A binder for this site on the DUF4258 domain-containing protein faces a surface crowded with lysine and arginine, with histidines, tyrosines and isoleucines among them. It must accommodate those charges while covering the less polar patches in between. All structures and effects described here come from calculation, with no experimental measurement.

Target sequence: MPTIRLCKLLMKEIRFHEHAGEKMRRRGIIKGLALKTLENPEEVKEGKYGRKIAQKVFGEYLLRVIFEDHENFILVITLYLTKPRRYLRE

Starting binder: GRKQEFWDLLDDVIDIFDEALDRNDAVEGVREAYRVARERGLDKYKKVRKVFEELQRLAEKGKQIPPELFDDMIMDLWHAIEEVLAAQ

Backbone model:
């Protein structure tokens, strides 16, 4: 279990794009859930344009956090709640 | 404003793809997302339009589009929106 990589995310400032902040407010997504997902994700998928997706289960929901991983900070671009079976099933 | 229209489109596309994954119908998800963009006139921006055209092209071949391609689509659309807004 490669847990050492999580320390990199914990050492960086976490910033939220204005849109992500507004979406969290509109959809009732608590900021602490996004922070927990970035600090201790169950999976991190690398994507395009230097963007990544961190995900973590909270109860019946999976939070997916789309972010840019910069040298000195993490910028959360957007996020959404979904059902775990869409991404955690084989 | 126009900036908010782009972010609203991104949010709605995410919701459409999430529902399409639930129904296991990626083809209809792409078609619905593109229809929404056209109804709002946001497909007139070339970088935005090209994202939907590529996914629609893949869907027209009758292939299942895996969830990873929806992740790529979200990132492509986000990138296109940022480029359009930066040019404003």
């Amino acid at each position: 279990m490669p847990t050492i990589r999580l320390c990199k995310l914990l050492m960086k400032e976490i910033r939220f794009h204005e849109h992500a902040g507004e979406k969290m407010r509109r959809r009732g997504i608590i900021k602490g859930l996004a922070l927990k997902t970035l600090e201790n994700p169950e999976e991190v998928k690398e994507g395009k344009y230097g963007r990544k997706i961190a995900q973590k289960v909270f109860g019946e929901y999976l939070l997916r956090v789309i972010f840019e991983d910069h040298e000195n900070f993490i910028l959360v671009i957007t996020l959404y709640l979904t059902k775990p079976r869409r991404y955690l099933r084989e | 404003g126009r900036k908010q229209e782009f972010w609203d489109l991104l949010d709605d596309v995410i919701d459409i793809f999430d529902e399409a994954l639930d129904r296991n119908d990626a083809v209809e998800g792409v078609r619905e997302a593109y229809r929404v963009a056209r109804e709002r006139g946001l497909d007139k921006y070339k970088k935005v339009r090209k994202v939907f055209e590529e996914l629609q092209r893949l869907a027209e071949k009758g292939k299942q589009i895996p969830p990873e391609l929806f992740d790529d689509m979200i990132m492509d659309l986000w990138h296109a929106i940022e480029e359009v807004l930066a040019a404003q």

The binder meets the target through its helices 1 and 4. Each candidate is made from, and compared with, the best design so far, called the parent. Swaps always refer to binder residues.

## Candidate 1: D22E, W78N, H79I

In the parent, Asp22 pairs with target Arg85 and Arg86, Trp78 rests against target His17, Arg51 and Ile77, and His79 lies on target Tyr49. Computed binding is essentially unchanged, and the parent stays. Glu22 keeps the Arg86 salt bridge and Asn78 makes only glancing contact, while Ile79 packs against both Tyr49 and Arg51. Losses and gains may cancel.

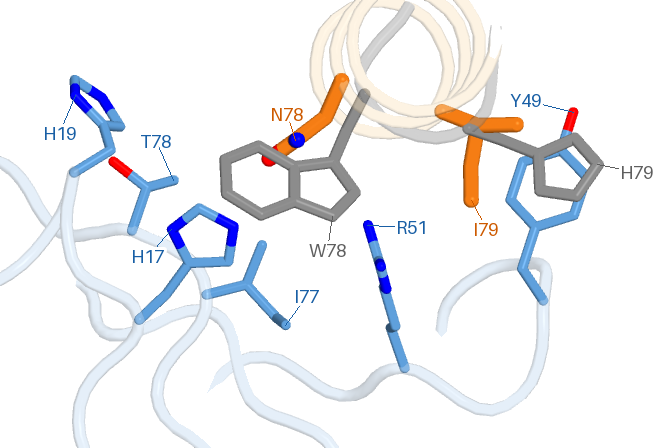
W78N and H79I near target His17, Tyr49, Arg51 and Ile77, with old side chains gray, new ones orange and target residues blue. Dashes in these pictures mark polar contacts in a single prediction; the discussion ignores those that don't recur across predictions.

## Candidate 2: D11Y

Asp11, on helix 1, forms salt bridges with target Lys23 and Arg26 and a hydrogen bond with target His19. The swap is predicted to diminish binding sharply. Tyr11 hydrogen-bonds to His19 and packs against it and Lys23, but a neutral ring apparently cannot make up for the lost charge pairing.

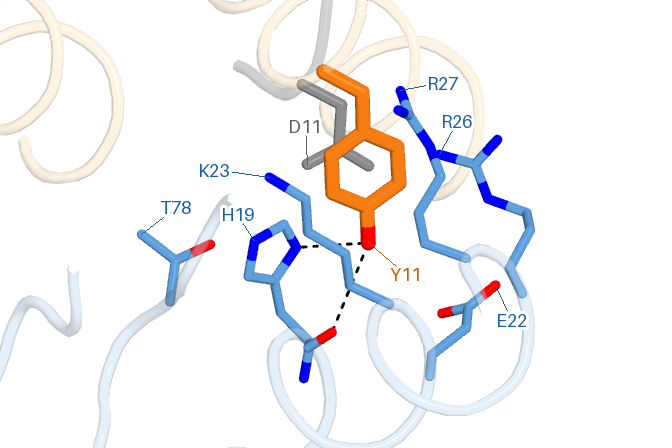
D11Y with target His19, Lys23 and Arg26.

## Candidate 3: D11Q

The same aspartate, between target His19, Lys23 and Arg26, becomes a neutral amide. Computed binding goes down. Gln11 lies against target Lys23 and Arg27 without the salt bridges or the His19 hydrogen bond. Both replacements suggest that this position needs its negative charge.

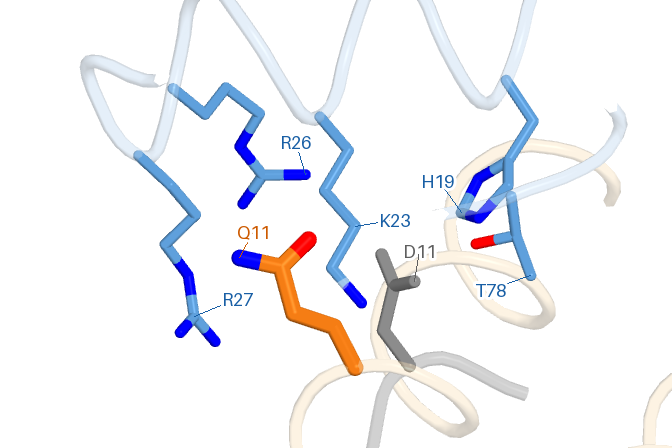
D11Q with target His19, Lys23, Arg26 and Arg27.

## Candidate 4: D71W

On helix 4, Asp71 pairs with Lys45 and Arg64 and touches Ile53, all on the target's strands. This swap is disfavored by the calculation. Trp71 packs against target Ile53 and Ile66, but the added hydrophobic contact seems worth less than the salt bridges it displaces.

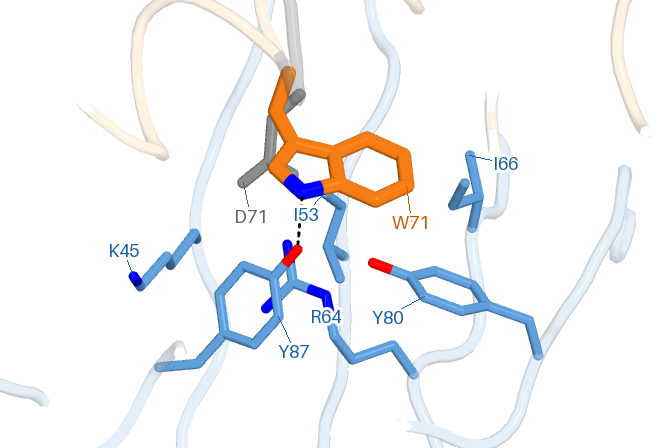
D71W with target Lys45, Ile53, Arg64 and Ile66.

## Candidate 5: E82D

Glu82, on helix 4, forms a salt bridge with target Arg51 but also sits near the like charge of target Glu68. Shortening it is predicted to stabilize the complex, and this candidate becomes the parent. Asp82 has no persistent target contact, while binder Met75 now reaches target Ile66. Relief of repulsion and the extra packing may together outweigh the lost bridge.

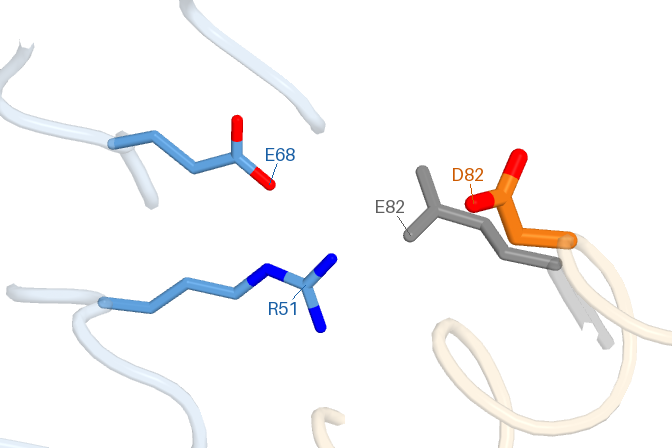
E82D with target Arg51 and Glu68.

## Candidate 6: W7Y

Trp7, early in helix 1, lies across target His17 and His19. Tyrosine here is expected to reduce affinity. It touches both histidines and adds a hydrogen bond to His17, but binder Lys3 loses its salt bridge to target Glu18. The broader indole may seat this end of the helix better.

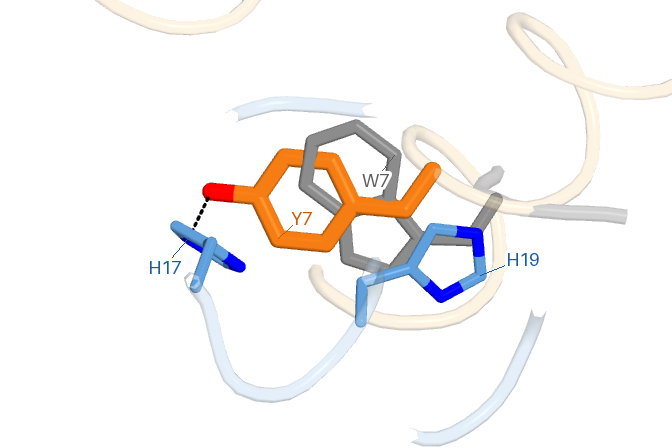
W7Y with target His17 and His19.

## Candidate 7: Q56L, P67Q

Gln56, on helix 3, has no lasting target contact, and Pro67, on helix 4, only brushes target Arg86 and Tyr87. Computed binding goes up, and both swaps are carried forward. Gln67 packs against Tyr87 and hydrogen-bonds to the Arg86 backbone, which proline cannot do. Leu56 makes no steady contact, so position 67 is the likelier contributor, although neither swap is tested alone.

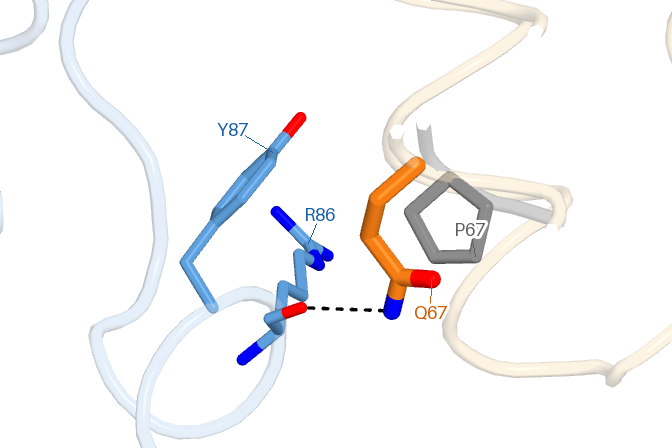
P67Q with target Arg86 and Tyr87.

## Candidate 8: L10M

Leu10, on helix 1, grazes target His19. Methionine is predicted to destabilize the complex. It finds no steady partner, and the salt bridge from binder Lys3 to target Glu18 disappears, along with some helix 4 packing. The effect may be indirect, since the local contacts explain little.

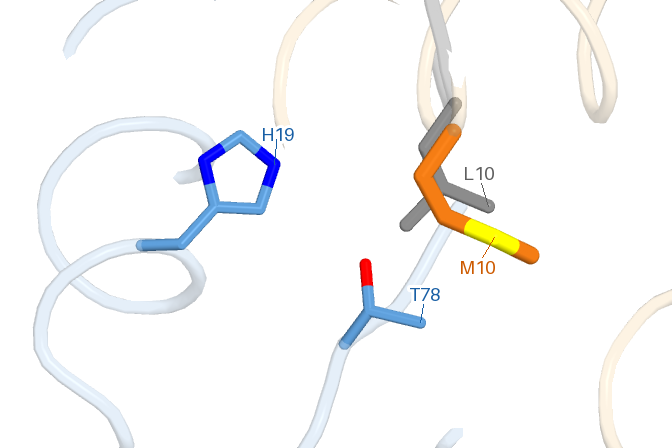
L10M with target His19 and Thr78.

## Candidate 9: D15S, D18I, D82A

On helix 1, Asp15 pairs with target Arg27, while Asp18 pairs with target Arg86 and hydrogen-bonds to target Thr82. Asp82 has no steady partner. Computed binding goes down steeply. Ser15 holds Arg27 by a hydrogen bond only, Ile18 trades its polar contacts for packing on target Tyr80, and Ala82 remains out of contact. Removing so much negative charge opposite a basic surface is a plausible cause.

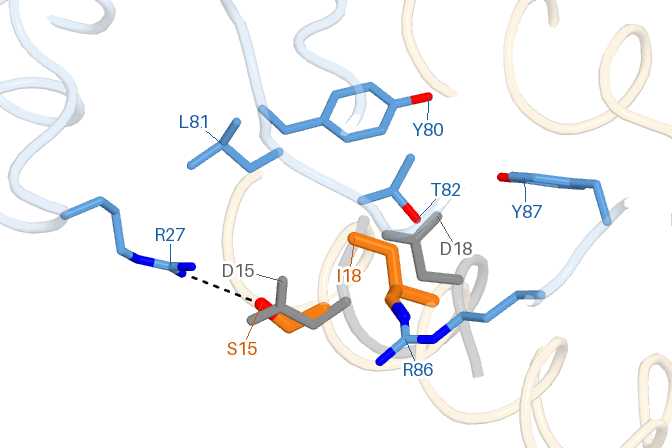
D18I and D15S with target Arg27, Tyr80, Thr82 and Arg86.

## Candidate 10: I14T

Ile14, in the middle of the helix 1 contact face, packs against target Tyr80. The calculation shows no clear preference, so isoleucine stays. Thr14 still meets the ring, suggesting that a smaller branched side chain suffices.

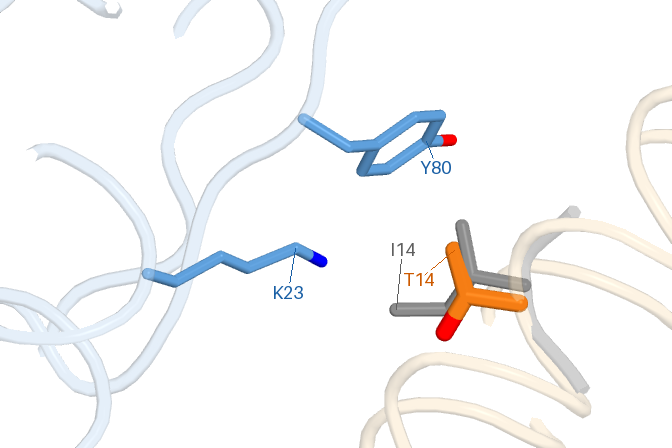
I14T with target Lys23 and Tyr80.

## Candidate 11: D8R, D18H, M73R

Asp8 pairs with target Arg26, Asp18 engages target Thr82 and Arg86, and Met73 on helix 4 has no regular target contact. Together the swaps are predicted to boost binding, and all pass into the new parent.

His18 gives up the Arg86 salt bridge but packs among target Tyr80, Thr82, Arg86 and Tyr87, hydrogen-bonding to Thr82 and Tyr87 and keeping a backbone hydrogen bond with Arg86. Arg8 pairs with target Glu22, and binder Gln67 shifts its hydrogen bond to target Lys45. These gains presumably outweigh placing Arg8 near Arg26 and Arg73 near target Lys48, though no single swap can be credited.

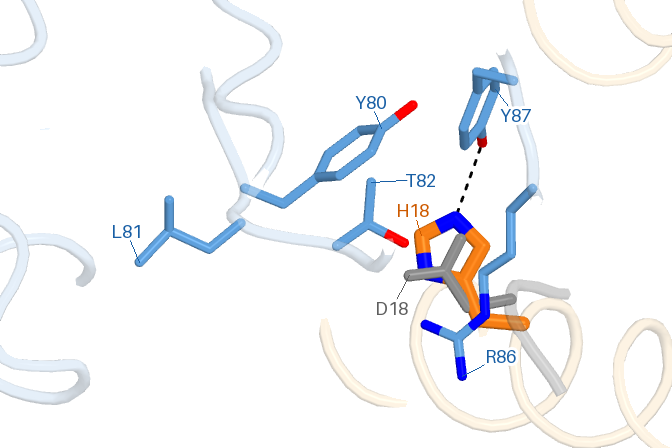
D18H with target Tyr80, Thr82, Arg86 and Tyr87.

## Candidate 12: L10I, R73E, H79R

In this parent, Leu10 packs against target His19, Arg73 is close to target Lys48, and His79 rests on target Tyr49. The combination is strongly disfavored by the calculation. Neither Ile10 nor Glu73 holds a target contact, although Arg79 keeps Tyr49. Binder His18 loses its hydrogen bonds with target Thr82 and Arg86, hinting that the binder shifts as a whole.

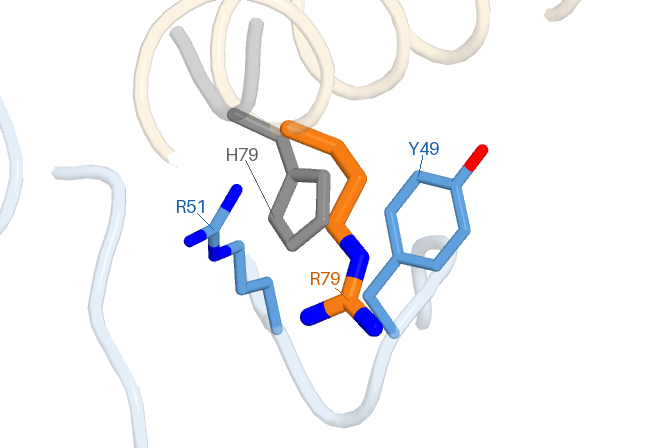
H79R with target Tyr49 and Arg51.

## Candidate 13: W7Y, R8N

Trp7 covers target His17 and His19, while Arg8 pairs with target Glu22 and lies along target Arg26. These swaps are expected to reduce affinity greatly. Tyr7 retains both histidine contacts, but Asn8 hardly reaches the target. Losing the Glu22 bridge probably compounds the penalty already seen for W7Y.

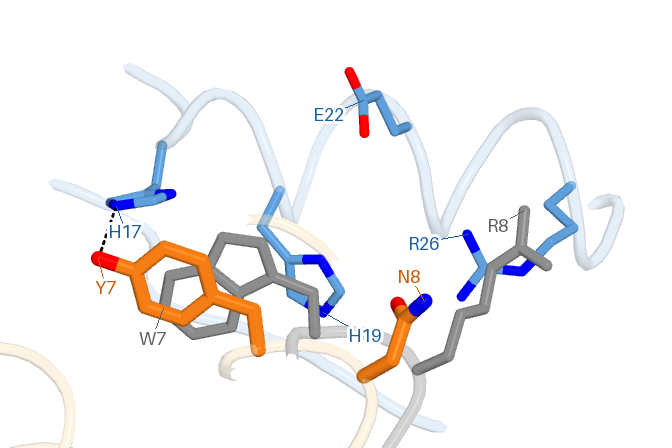
W7Y and R8N with target His17, His19, Glu22 and Arg26.

## Candidate 14: K3R

Lys3, at the start of helix 1, forms a salt bridge with target Glu18. Computed binding holds about level, and lysine is retained. Arg3 only skims Glu18, so this peripheral pair may contribute little.

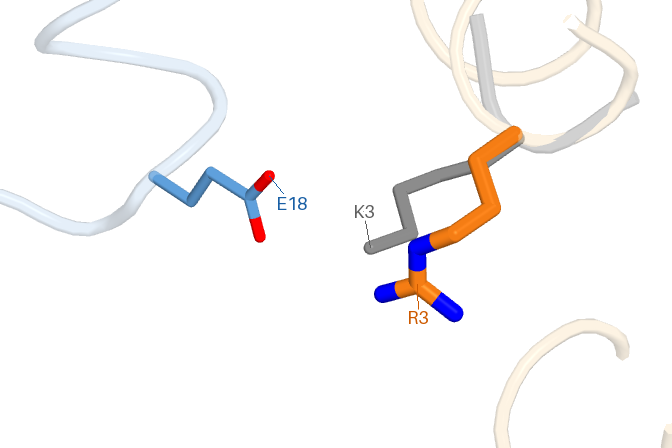
K3R with target Glu18.

## Candidate 15: L10I, D22N

Leu10 touches target His19, and Asp22 now pairs with target Lys83 and Arg86. The swaps are predicted to destabilize the complex severely. Ile10 again loses His19, Asn22 merely lies against Lys83, and binder His18 loses hydrogen bonds with target Thr82 and Arg86. The missing charge is a likely cost, but L10I, shared with candidate 12, could also be responsible.

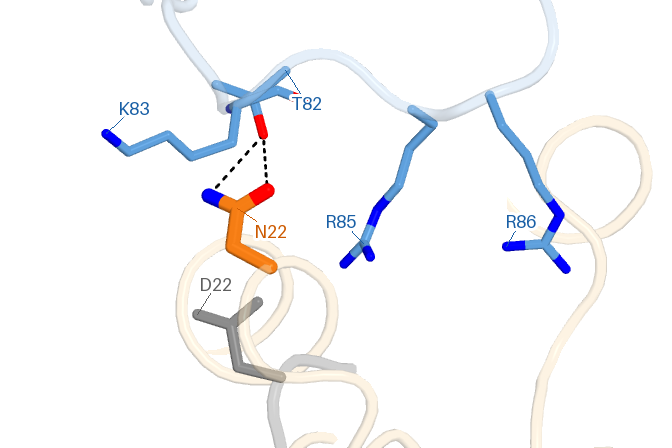
D22N with target Lys83, Arg85 and Arg86.

## Candidate 16: E19K, Q67E

Binder Glu19, on helix 1, makes marginal contact with target Arg86, while Gln67 hydrogen-bonds to target Lys45 and packs against target Tyr87. Computed binding goes down. Lys19 has no steady partner, and Glu67 keeps Tyr87 but, despite its charge, does not pair with Lys45. That lost link, or a new positive charge near Arg86, may account for the drop.

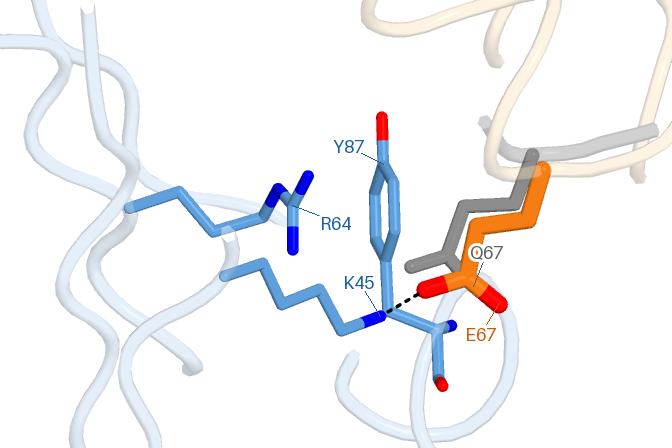
Q67E with target Lys45, Arg64 and Tyr87.

## Candidate 17: Q67N, D71E

Gln67 spans target Lys45 and Tyr87, and Asp71 contacts target Ile53 and Arg64. Changing their lengths is predicted to diminish binding greatly. Asn67 hydrogen-bonds to the target Arg86 backbone instead of Lys45, and Glu71 bridges both Lys45 and Arg64. These contacts look sound and do not explain the result, though binder Leu10, His18 and Met75 each lose an interaction, suggesting a disturbed fit.

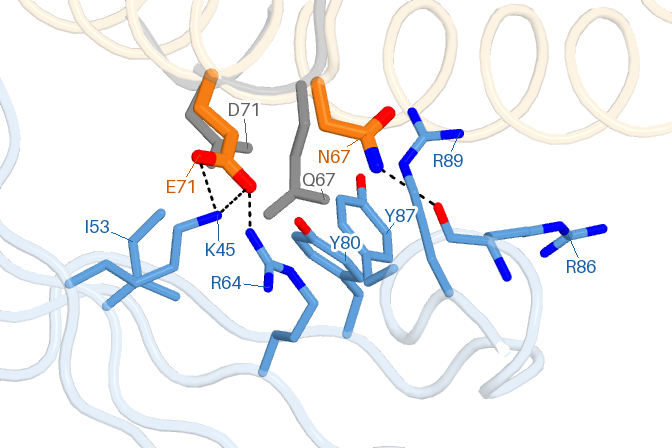
D71E and Q67N with target Lys45, Arg64, Arg86 and Tyr87.

## Candidate 18: K3D, M75L, H79L

Lys3 pairs with target Glu18, His79 lies on target Tyr49, and Met75 nestles among target Gly47, Lys48, Tyr49, Arg51, Ile53 and Ile66. Computed binding goes down sharply, and the calculation finds no reliable placement for the binder. Asp3 would face a like charge, and branched Leu75 might fit less well than flexible methionine, but both explanations are conjecture.

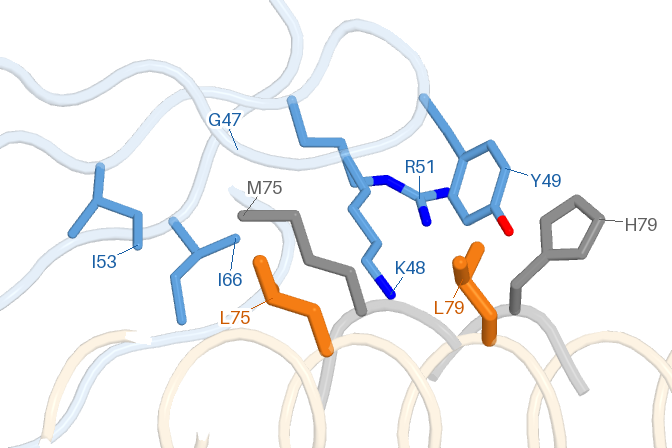
M75L and H79L with target Tyr49, Arg51, Ile53 and Ile66.

## What the target asks of a binder

The best design is candidate 11, carrying D8R, D18H, Q56L, P67Q, M73R and E82D. Its interface is confidently modelled, and its predicted binding is far above that of the start.

Final binder: GRKQEFWRLLDDVIDIFHEALDRNDAVEGVREAYRVARERGLDKYKKVRKVFEELLRLAEKGKQIPQELFDDRIMDLWHAIDEVLAAQ

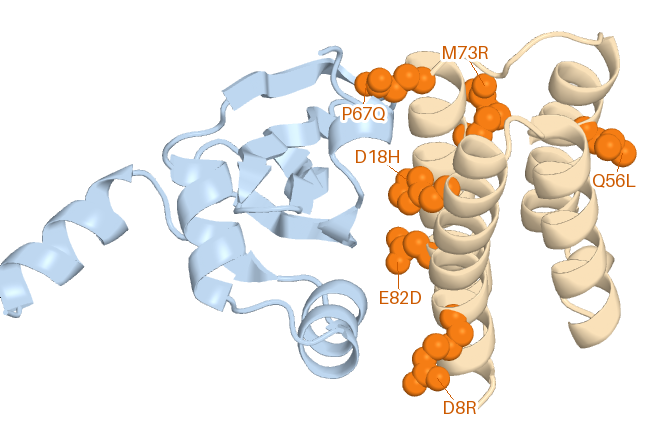
The final complex, with the target pale blue, the binder pale orange and side chains that differ from the start as orange spheres.

The predictions favor acidic side chains facing the target's basic groups. The evidence is clearest for binder Asp11, opposite Lys23 and Arg26, and Asp71, opposite Arg64. Binder Asp15, Asp22 and Asp76 form similar pairs. Acid is not preferred everywhere: the best design has Arg8 beside target Glu22, His18 packing and hydrogen-bonding around target Thr82 and Tyr87, and neutral Gln67 reaching target Lys45.

Between the charges, the predictions favor binder Trp7 and Leu10 by target His19. Met75 fills the patch around target Ile53 and Ile66, though it is never varied alone. Positions 3 and 14 tolerate modest changes, and even Trp78 can be replaced at no net cost alongside other swaps.

The calculations argue against neutralizing Asp11, exchanging salt bridges for hydrophobic bulk, and extending an acid toward target Glu68. Even conservative swaps at positions 7 and 10, or at 67 and 71 together, lower predicted binding, so shape appears to matter alongside charge.